Editing a minibinder against a bacterial phosphoribosylglycinamide formyltransferase 1

Target sequence: MTPRRPRIVMLCGDGLSSWFMYNALAAEAEILAVVVERKPSSRAMIRHRLRQLGWFTVIGQLAFIAFNRLLARWQQRRIDELVQRYALQATLPPADITHRVPSINAAAVRRLLKKLDPDAVVVNGTRIISRTVIDCIERPFINTHVGITPRYRGVHGGYWALVHDDAENCGVTVHLVDAGVDTGGVLYQQRIRVERSDGFNTYPLHQLAAAIPLMKQALRDVLDGTLVSRDGVGPSKLWYHPTLGQYLRYRFTKSVK

Starting binder, 63 residues: MVSTDFSLKGIVQELLSMEKSYIPEEEFDSMTDEEKEAFIEGDEEDLSDEGVLEVILDEIFNS

Modelled complex:
């Protein structure tokens, strides 16, 4: 008797990490559809972020993001080396299974999930998923997060762990998606180890490479009926992009690049 | 993994892209009903660079 492959739908952002995850999972799963959402640029979201963090902080974050696009060029050789080391493939999913939507929360996504009836939904790099989508089928939604939760929720969890001399919590989490809870049930976590040549744009490659086998294991657990989650350990904190000032300070005081 | 797009819109899109599948409770609770709807239901608004700049400047000078 040949073990069957998990039937999955991917919900993802329009970015390279999504294609890396797609290609890695395609070897061991039947990917029924890949739903790709548009990046947000609404007035409400922009205003909220400015009010939440204060405009001065947000301007500093925008400055950092712009700076980081230049920094990534300087780190390109290391990026290429890790892509090769981990055999990461960026081939786009076939067009006939790709569904481009304004948001993974659109009604069309719920209809597609019900129609396809997957064993699990794999989430990679999306906006927050509504309770309506999570509850539309009785199958698990499983997310990859580039950070050890709950300590490093949000973005850039590898970078922030290094900045805070917390290397044991520099890693990746594969977890259940749970409406309204940032510390959704943890399935697997793994520490990554960075090298001297790594930097802000290469920590995520180590994290993604570690997440791939964890996601594969989670999908096997779904098929076997042995999926078990646990609460995350430690204090909870949500992290955002550094400001340019923060990045430069830590670059020189802590040698984190 | 990092965009080479230096447009204001592209930079703001990266700032707003929470590569996450859930919302922090305190962030959600701080939003207006309109903001919550836009944040959760999918937003068809697709601002230009000029629109993004206008929102930022408006918030700086009117908050």
């Amino acid at each position: 008797m040949t073990p069957r492959r998990p039937r999955i739908v991917m919900l993802c952002g329009d970015g390279l990490s999504s294609w890396f995850m797609y290609n890695a999972l395609a070897a061991e799963a039947e990917i029924l559809a890949v739903v790709v959402e548009r990046k947000p640029s609404s007035r409400a979201m922009i205003r909220h972020r400015l009010r939440q963090l204060g405009w001065f902080t947000v301007i500093g974050q925008l400055a950092f993001i712009a700076f980081n696009r230049l920094l990534a060029r300087w780190q390109q050789r290391r990026i290429d080396e890790l892509v090769q080391r981990y055999a990461l493939q960026a081939t786009l999913p076939p067009a006939d299974i790709t569904h481009r939507v304004p948001s993974i929360n659109a009604a069309a996504v719920r209809r597609l999930l019900k129609k396809l009836d997957p064993d699990a939904v794999v989430v990679n790099g999306t906006r927050i998923i509504s309770r309506t989508v999570i509850d539309c089928i009785e199958r698990p939604f499983i997310n990859t997060h580039v950070g050890i939760t709950p300590r490093y929720r949000g973005v850039h969890g590898g970078y922030w762990a290094l900045v805070h001399d917390d290397a044991e919590n520099c890693g990746v989490t594969v977890h259940l998606v749970d409406a309204g809870v940032d510390t959704g049930g943890v399935l697997y976590q793994q520490r990554i180890r960075v090298e001297r040549s790594d930097g802000f744009n290469t920590y995520p490659l180590h994290q993604l490479a570690a997440a791939i086998p964890l996601m594969k294991q989670a999908l096997r657990d779904v098929l076997d009926g042995t999926l078990v989650s646990r609460d995350g350990v430690g204090p909870s904190k949500l992290w955002y992009h550094p400001t340019l000032g923060q990045y430069l300070r830590y670059r020189f005081t802590k040698s984190v690049k | 993994m990092v965009s080479t797009d230096f447009s204001l819109k592209g930079i703001v899109q990266e700032l707003l892209s929470m590569e996450k599948s859930y919302i922090p409770e305190e962030e959600f609770d701080s939003m207006t009903d309109e903001e919550k709807e836009a944040f959760i239901e999918g937003d068809e608004e697709d601002l230009s660079d000029e629109g993004v700049l206008e929102v930022i400047l408006d918030e700086i000078f009117n908050s």

The site centered on a helical stretch of the target, where hydrophobic M45, I46, L62 and I65 lay among arginines, and extended onto loops around S41, I128 and D182. All structures and binding changes here were computed, and none was checked by measurement. Each mutant was compared with the baseline, meaning the best design so far.

The first mutant was K20->N, at a binder loop lysine that grazed target T126, R127 and I128. With this edit, predicted binding stayed flat. Asparagine also brushed target N143, H145 and G154, but apparently gripped no more firmly than lysine.

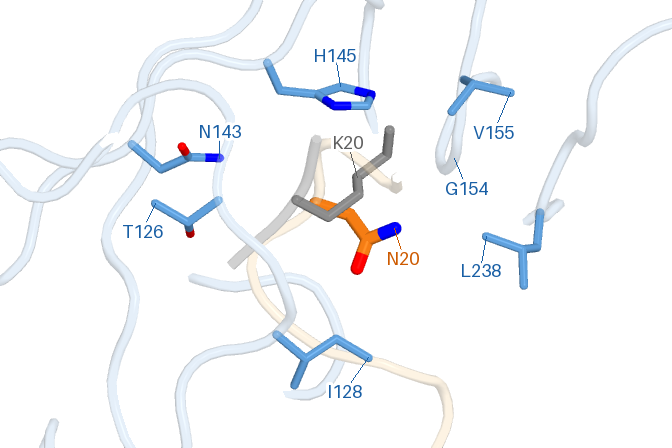
K20->N near target T126, I128 and H145, with the old side chain gray, the new one orange and target residues blue. Throughout, dashed lines are the polar contacts of just the one model drawn; some don't hold up in repeat predictions, and the text doesn't count them.

G42->H and L47->D came together in the binder loop after helix 3. G42 had skimmed target S103, N105 and R127, while L47 lay against target S41 and R43, its backbone hydrogen bonding to S41. Predicted affinity was badly compromised. No reliable bound arrangement emerged, leaving no contacts to interpret. Losing the glycine's flexibility or putting a charge in the leucine's place could each have been responsible.

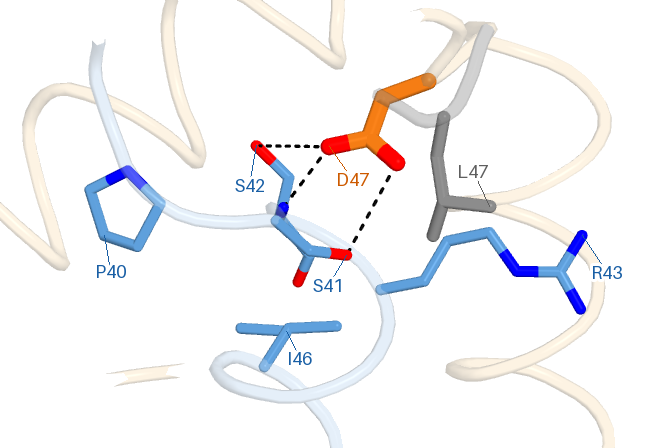
L47->D beside target S41, S42 and R43.

Next were D5->F, in the binder's opening loop, and I40->V, in helix 3. D5's backbone had bonded to target R69, and I40 had touched target S130 and bonded through its backbone to N105. Per the model, affinity probably changed little. Both backbone bonds survived, and phenylalanine settled against target R69, L70 and R73. Binder M1 and V2 lost contacts, however, perhaps cancelling the gain.

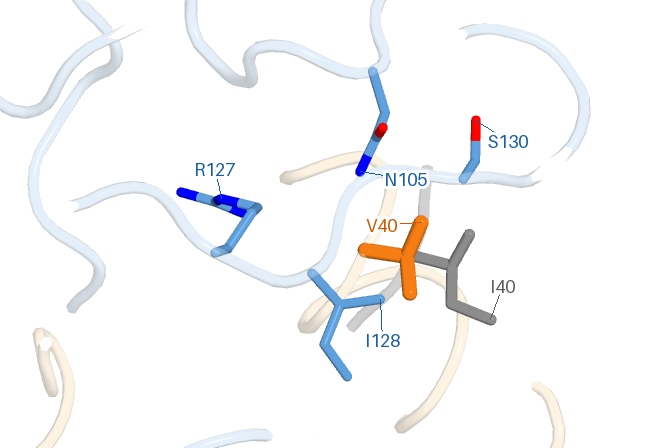
I40->V near target N105, R127, I128 and S130.

E45->D and D46->E swapped neighboring acids in a binder loop. E45 had rested on target S42 and held R43 by a salt bridge and a hydrogen bond, while D46 bonded to target S41. The prediction was a regression from the baseline. D45 only grazed S41, and E46 found no lasting partner. Net charge was unchanged, so side chain reach probably mattered.

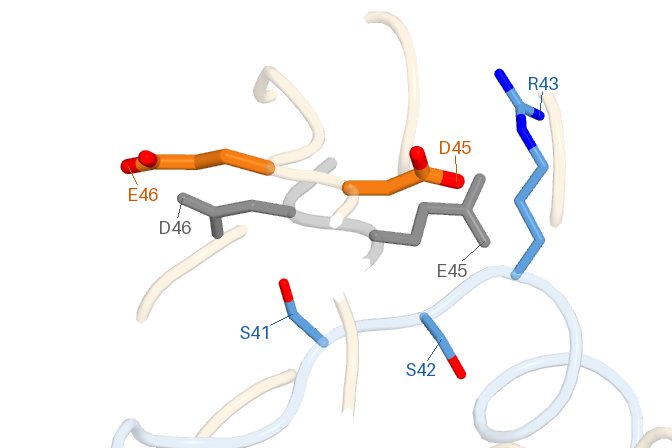
E45->D and D46->E beside target S41, S42 and R43.

L16->N in helix 1 was paired with E41->Y in helix 3. Binder L16 had nestled against target P40, M45 and I46, whereas E41 hardly reached target S103 and N105. The modeled complex suggested looser binding. Asparagine kept only M45, and tyrosine leaned on N105. A polar amide suits a greasy patch poorly, a plausible cause, though neither edit was tested alone.

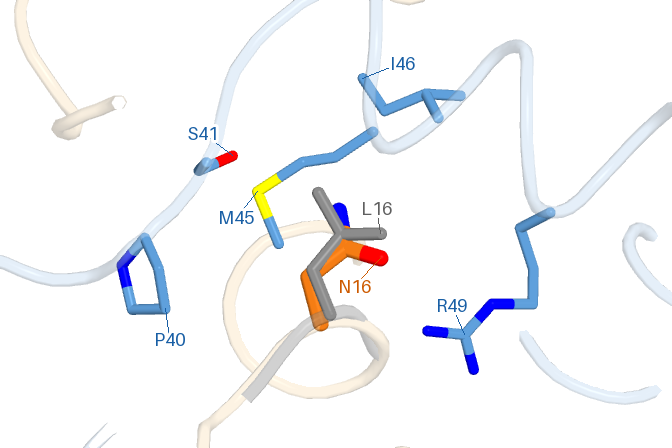
L16->N among target P40, M45 and I46.

K20->M came with E27->L in helix 2. The lysine had only skirted target T126 through I128, and the glutamate had rested on target Q52. With both applied, predicted binding went up, and this became the baseline. Methionine packed against target I128 and L238, while leucine made only glancing contacts. A flexible nonpolar chain may have suited those hydrophobic residues better than lysine or asparagine, though the credit belonged to the pair.

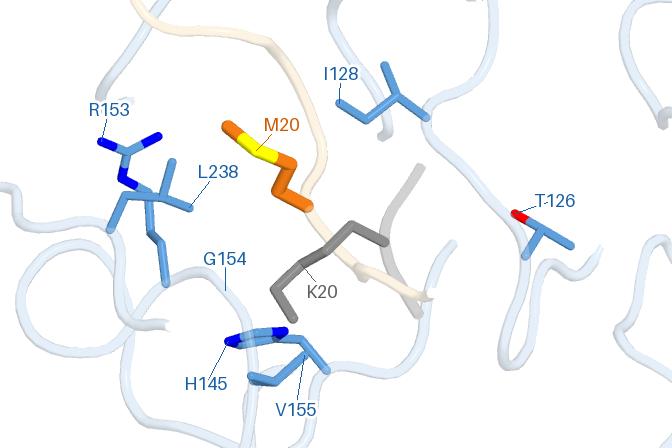
K20->M near target I128, V155 and L238.

G42->K changed the binder loop glycine that lightly touched target S103 and N105. Computed affinity was essentially unaltered, and the baseline stayed. Lysine made no persistent target contact. Since this position accepted a long side chain, L47->D became the likelier culprit in the earlier pair, although histidine might behave differently.

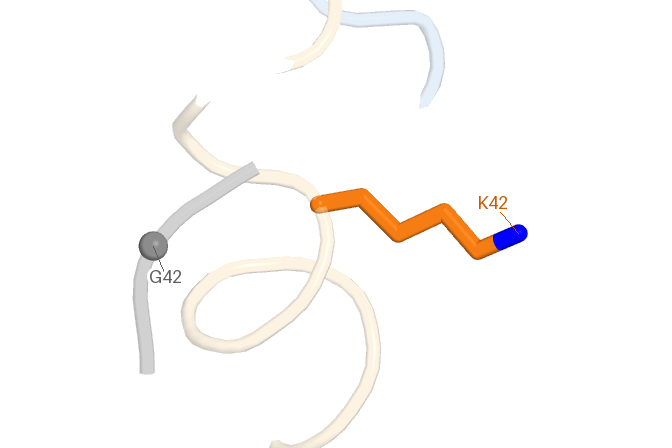
G42->K, with the old binder overlaid on the new pose and no target residue close enough to draw.

I11->S in helix 1 accompanied E44->W in a loop. Binder I11 had sat against target L62, I65 and A66, while E44 touched target P102 and bonded through its backbone to R38. Per the model, affinity probably fell sharply. Serine traded that hydrophobic packing for a hydrogen bond to target R69, and tryptophan spread over target R38, K39, P40, M45 and R127. Its new contacts may have been unable to replace a hydrophobic anchor, or its bulk may itself have disturbed the fit.

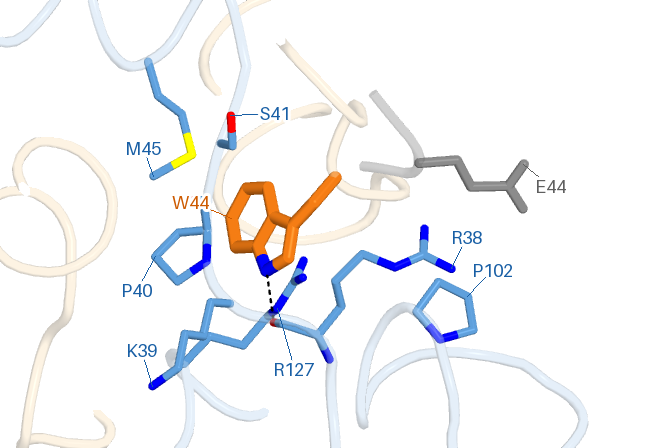
E44->W near target R38, K39, P40 and R127, with the old binder overlaid on the new pose.

M18->I altered a helix 1 methionine that lay against target L238 and Y240. This edit alone was a predicted step down from the baseline. Isoleucine lost both contacts and merely brushed target T126, R127 and V155. Being hydrophobic was apparently insufficient here, where a short, branched chain probably lacked methionine's reach.

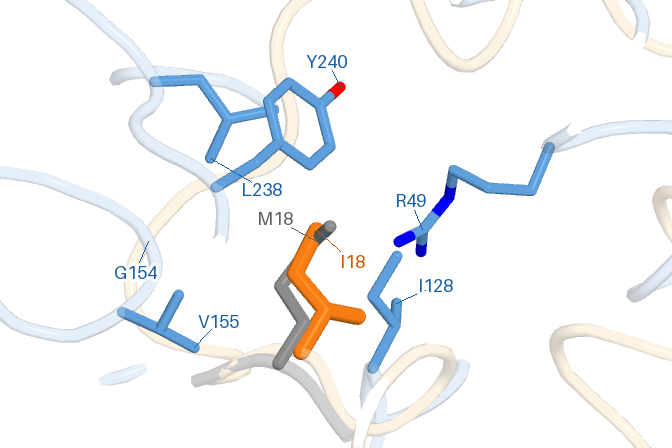
M18->I near target V155, L238 and Y240.

I60->V shortened a helix 4 side chain resting on target W55. The modeled complex suggested no real change in binding. Valine still reached W55, so the extra carbon seemed dispensable.

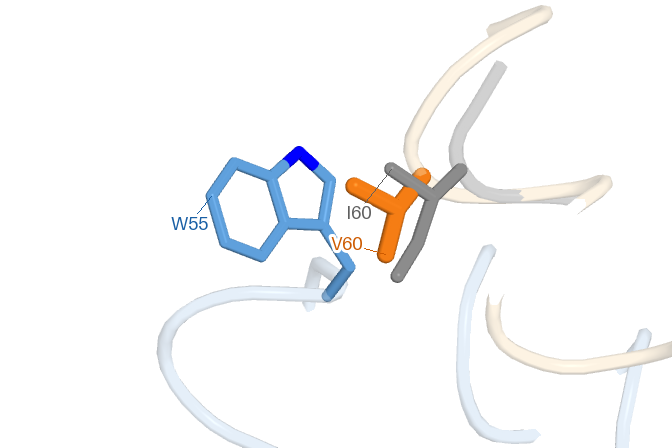
I60->V beside target W55.

E25->K reversed the charge of a helix 2 residue that just reached target D182. Predicted binding rose, and the mutant became the baseline. Lysine packed against target V181 and D182 and bonded to D182 through its backbone. Binder Y22 also engaged target R153, and binder M20 formed a backbone bond with target I128. Removing an acid from beside another acid likely helped these segments settle, although no new salt bridge appeared.

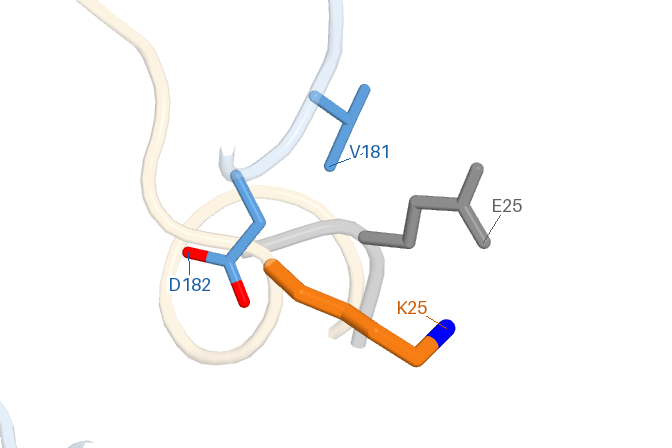
E25->K beside target V181 and D182.

L27->E restored the original helix 2 residue, alongside E37->V in helix 3. The leucine had loosely touched target H48, Q52 and a few others, and E37 had no consistent target partner. Predicted affinity improved, so both edits joined the baseline. Glutamate hydrogen bonded to target H48 and Q52 and formed a salt bridge with R49, while valine stayed clear of the target. That polar patch plausibly preferred an acid, which also pointed to M20 as the source of the earlier gain. An indirect contribution from V37 remained possible.

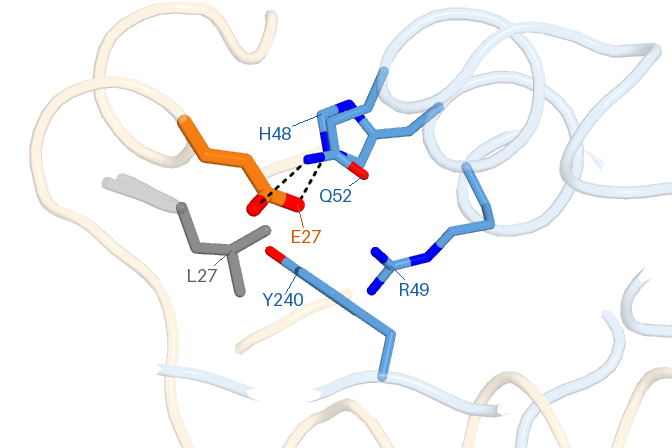
L27->E near target H48, R49 and Q52, with the old binder overlaid on the new pose.

F6->L and E45->M changed separate binder loops. F6 had covered target R69, L70 and R73, and E45 had held target S42 and R43. Per the model, affinity probably dropped steeply. Leucine retained only R69, and methionine just grazed target S41. Losing the broad aromatic face, the salt bridge, or both could explain the drop.

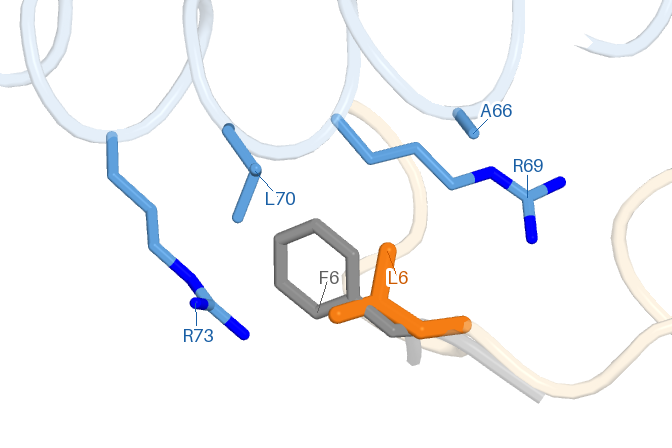
F6->L near target R69, L70 and R73.

I23->Y in a loop came with F39->A in helix 3. Binder I23 had brushed target I128, while F39 packed against target M45 and I128 and bonded through its backbone to R127. The prediction was a large regression from the baseline. Tyrosine now pressed on I128, but alanine kept only M45. Removing the ring probably left a gap between those hydrophobic residues, though the tyrosine could also have been at fault.

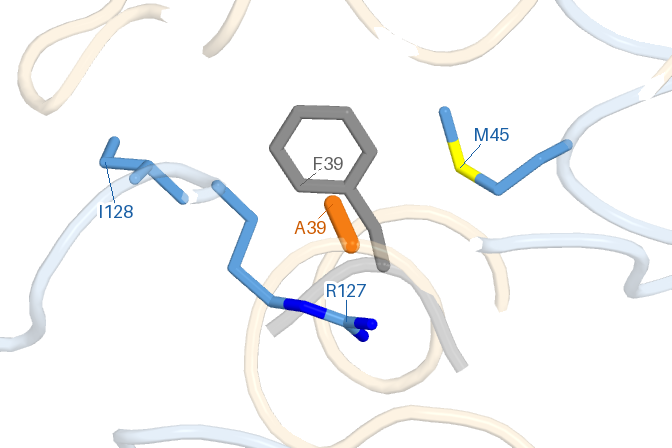
F39->A near target M45, R127 and I128.

V2->Y and E45->H replaced binder loop residues that had touched target N201 and target S42 and R43, respectively. The modeled complex suggested weaker binding. Tyrosine moved to target I79, and histidine only skimmed target R38. As with aspartate and methionine at this position, the R43 salt bridge vanished. That recurring loss implicated position 45, although each replacement had a companion edit.

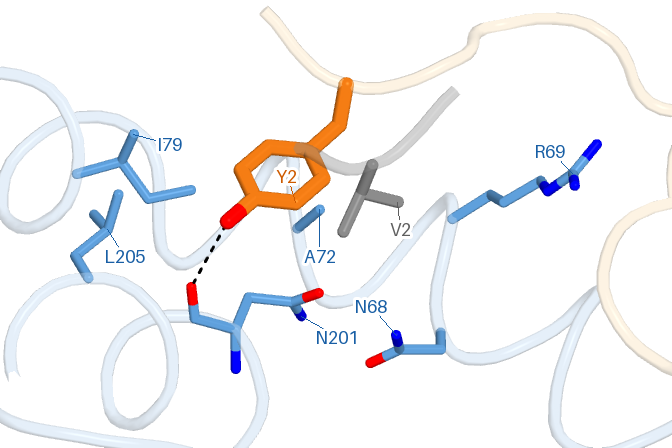
V2->Y near target I79, N201 and L205.

The best design overall came from the L27->E and E37->V mutant. It differed from the start by K20->M, E25->K and E37->V, and was predicted to bind far better, with a confidently modeled interface.

Final binder: MVSTDFSLKGIVQELLSMEMSYIPKEEFDSMTDEEKVAFIEGDEEDLSDEGVLEVILDEIFNS

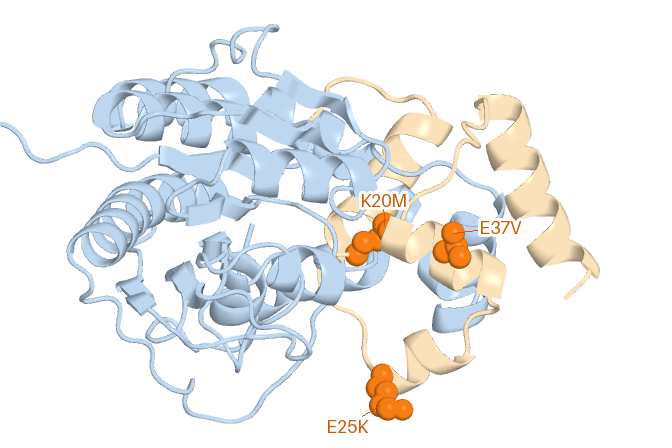
The final complex, with the target pale blue, the binder pale orange and side chains that differ from the start as orange spheres.

For this target, the predictions favored keeping large hydrophobic side chains on the binder: I11 against target L62, I65 and A66, L16 and F39 around target M45, F6 across target R69 and L70, and L47 beside target S41 and R43. They also favored flexible methionines at binder positions 18 and 20, facing the target loops. Charge preferences were local, with glutamates at binder 27 and 45 reaching target R49 and R43, and lysine at binder 25 beside target D182.

The predictions argued against shrinking those hydrophobic anchors or making them polar, replacing E45, placing an acid next to target D182, or swapping M18 for isoleucine. Lysine at binder 42 and valine at 60 were tolerated. The preferences at 18 and 25 rested on single edits, while the case for the other favored residues came from paired edits and was less certain.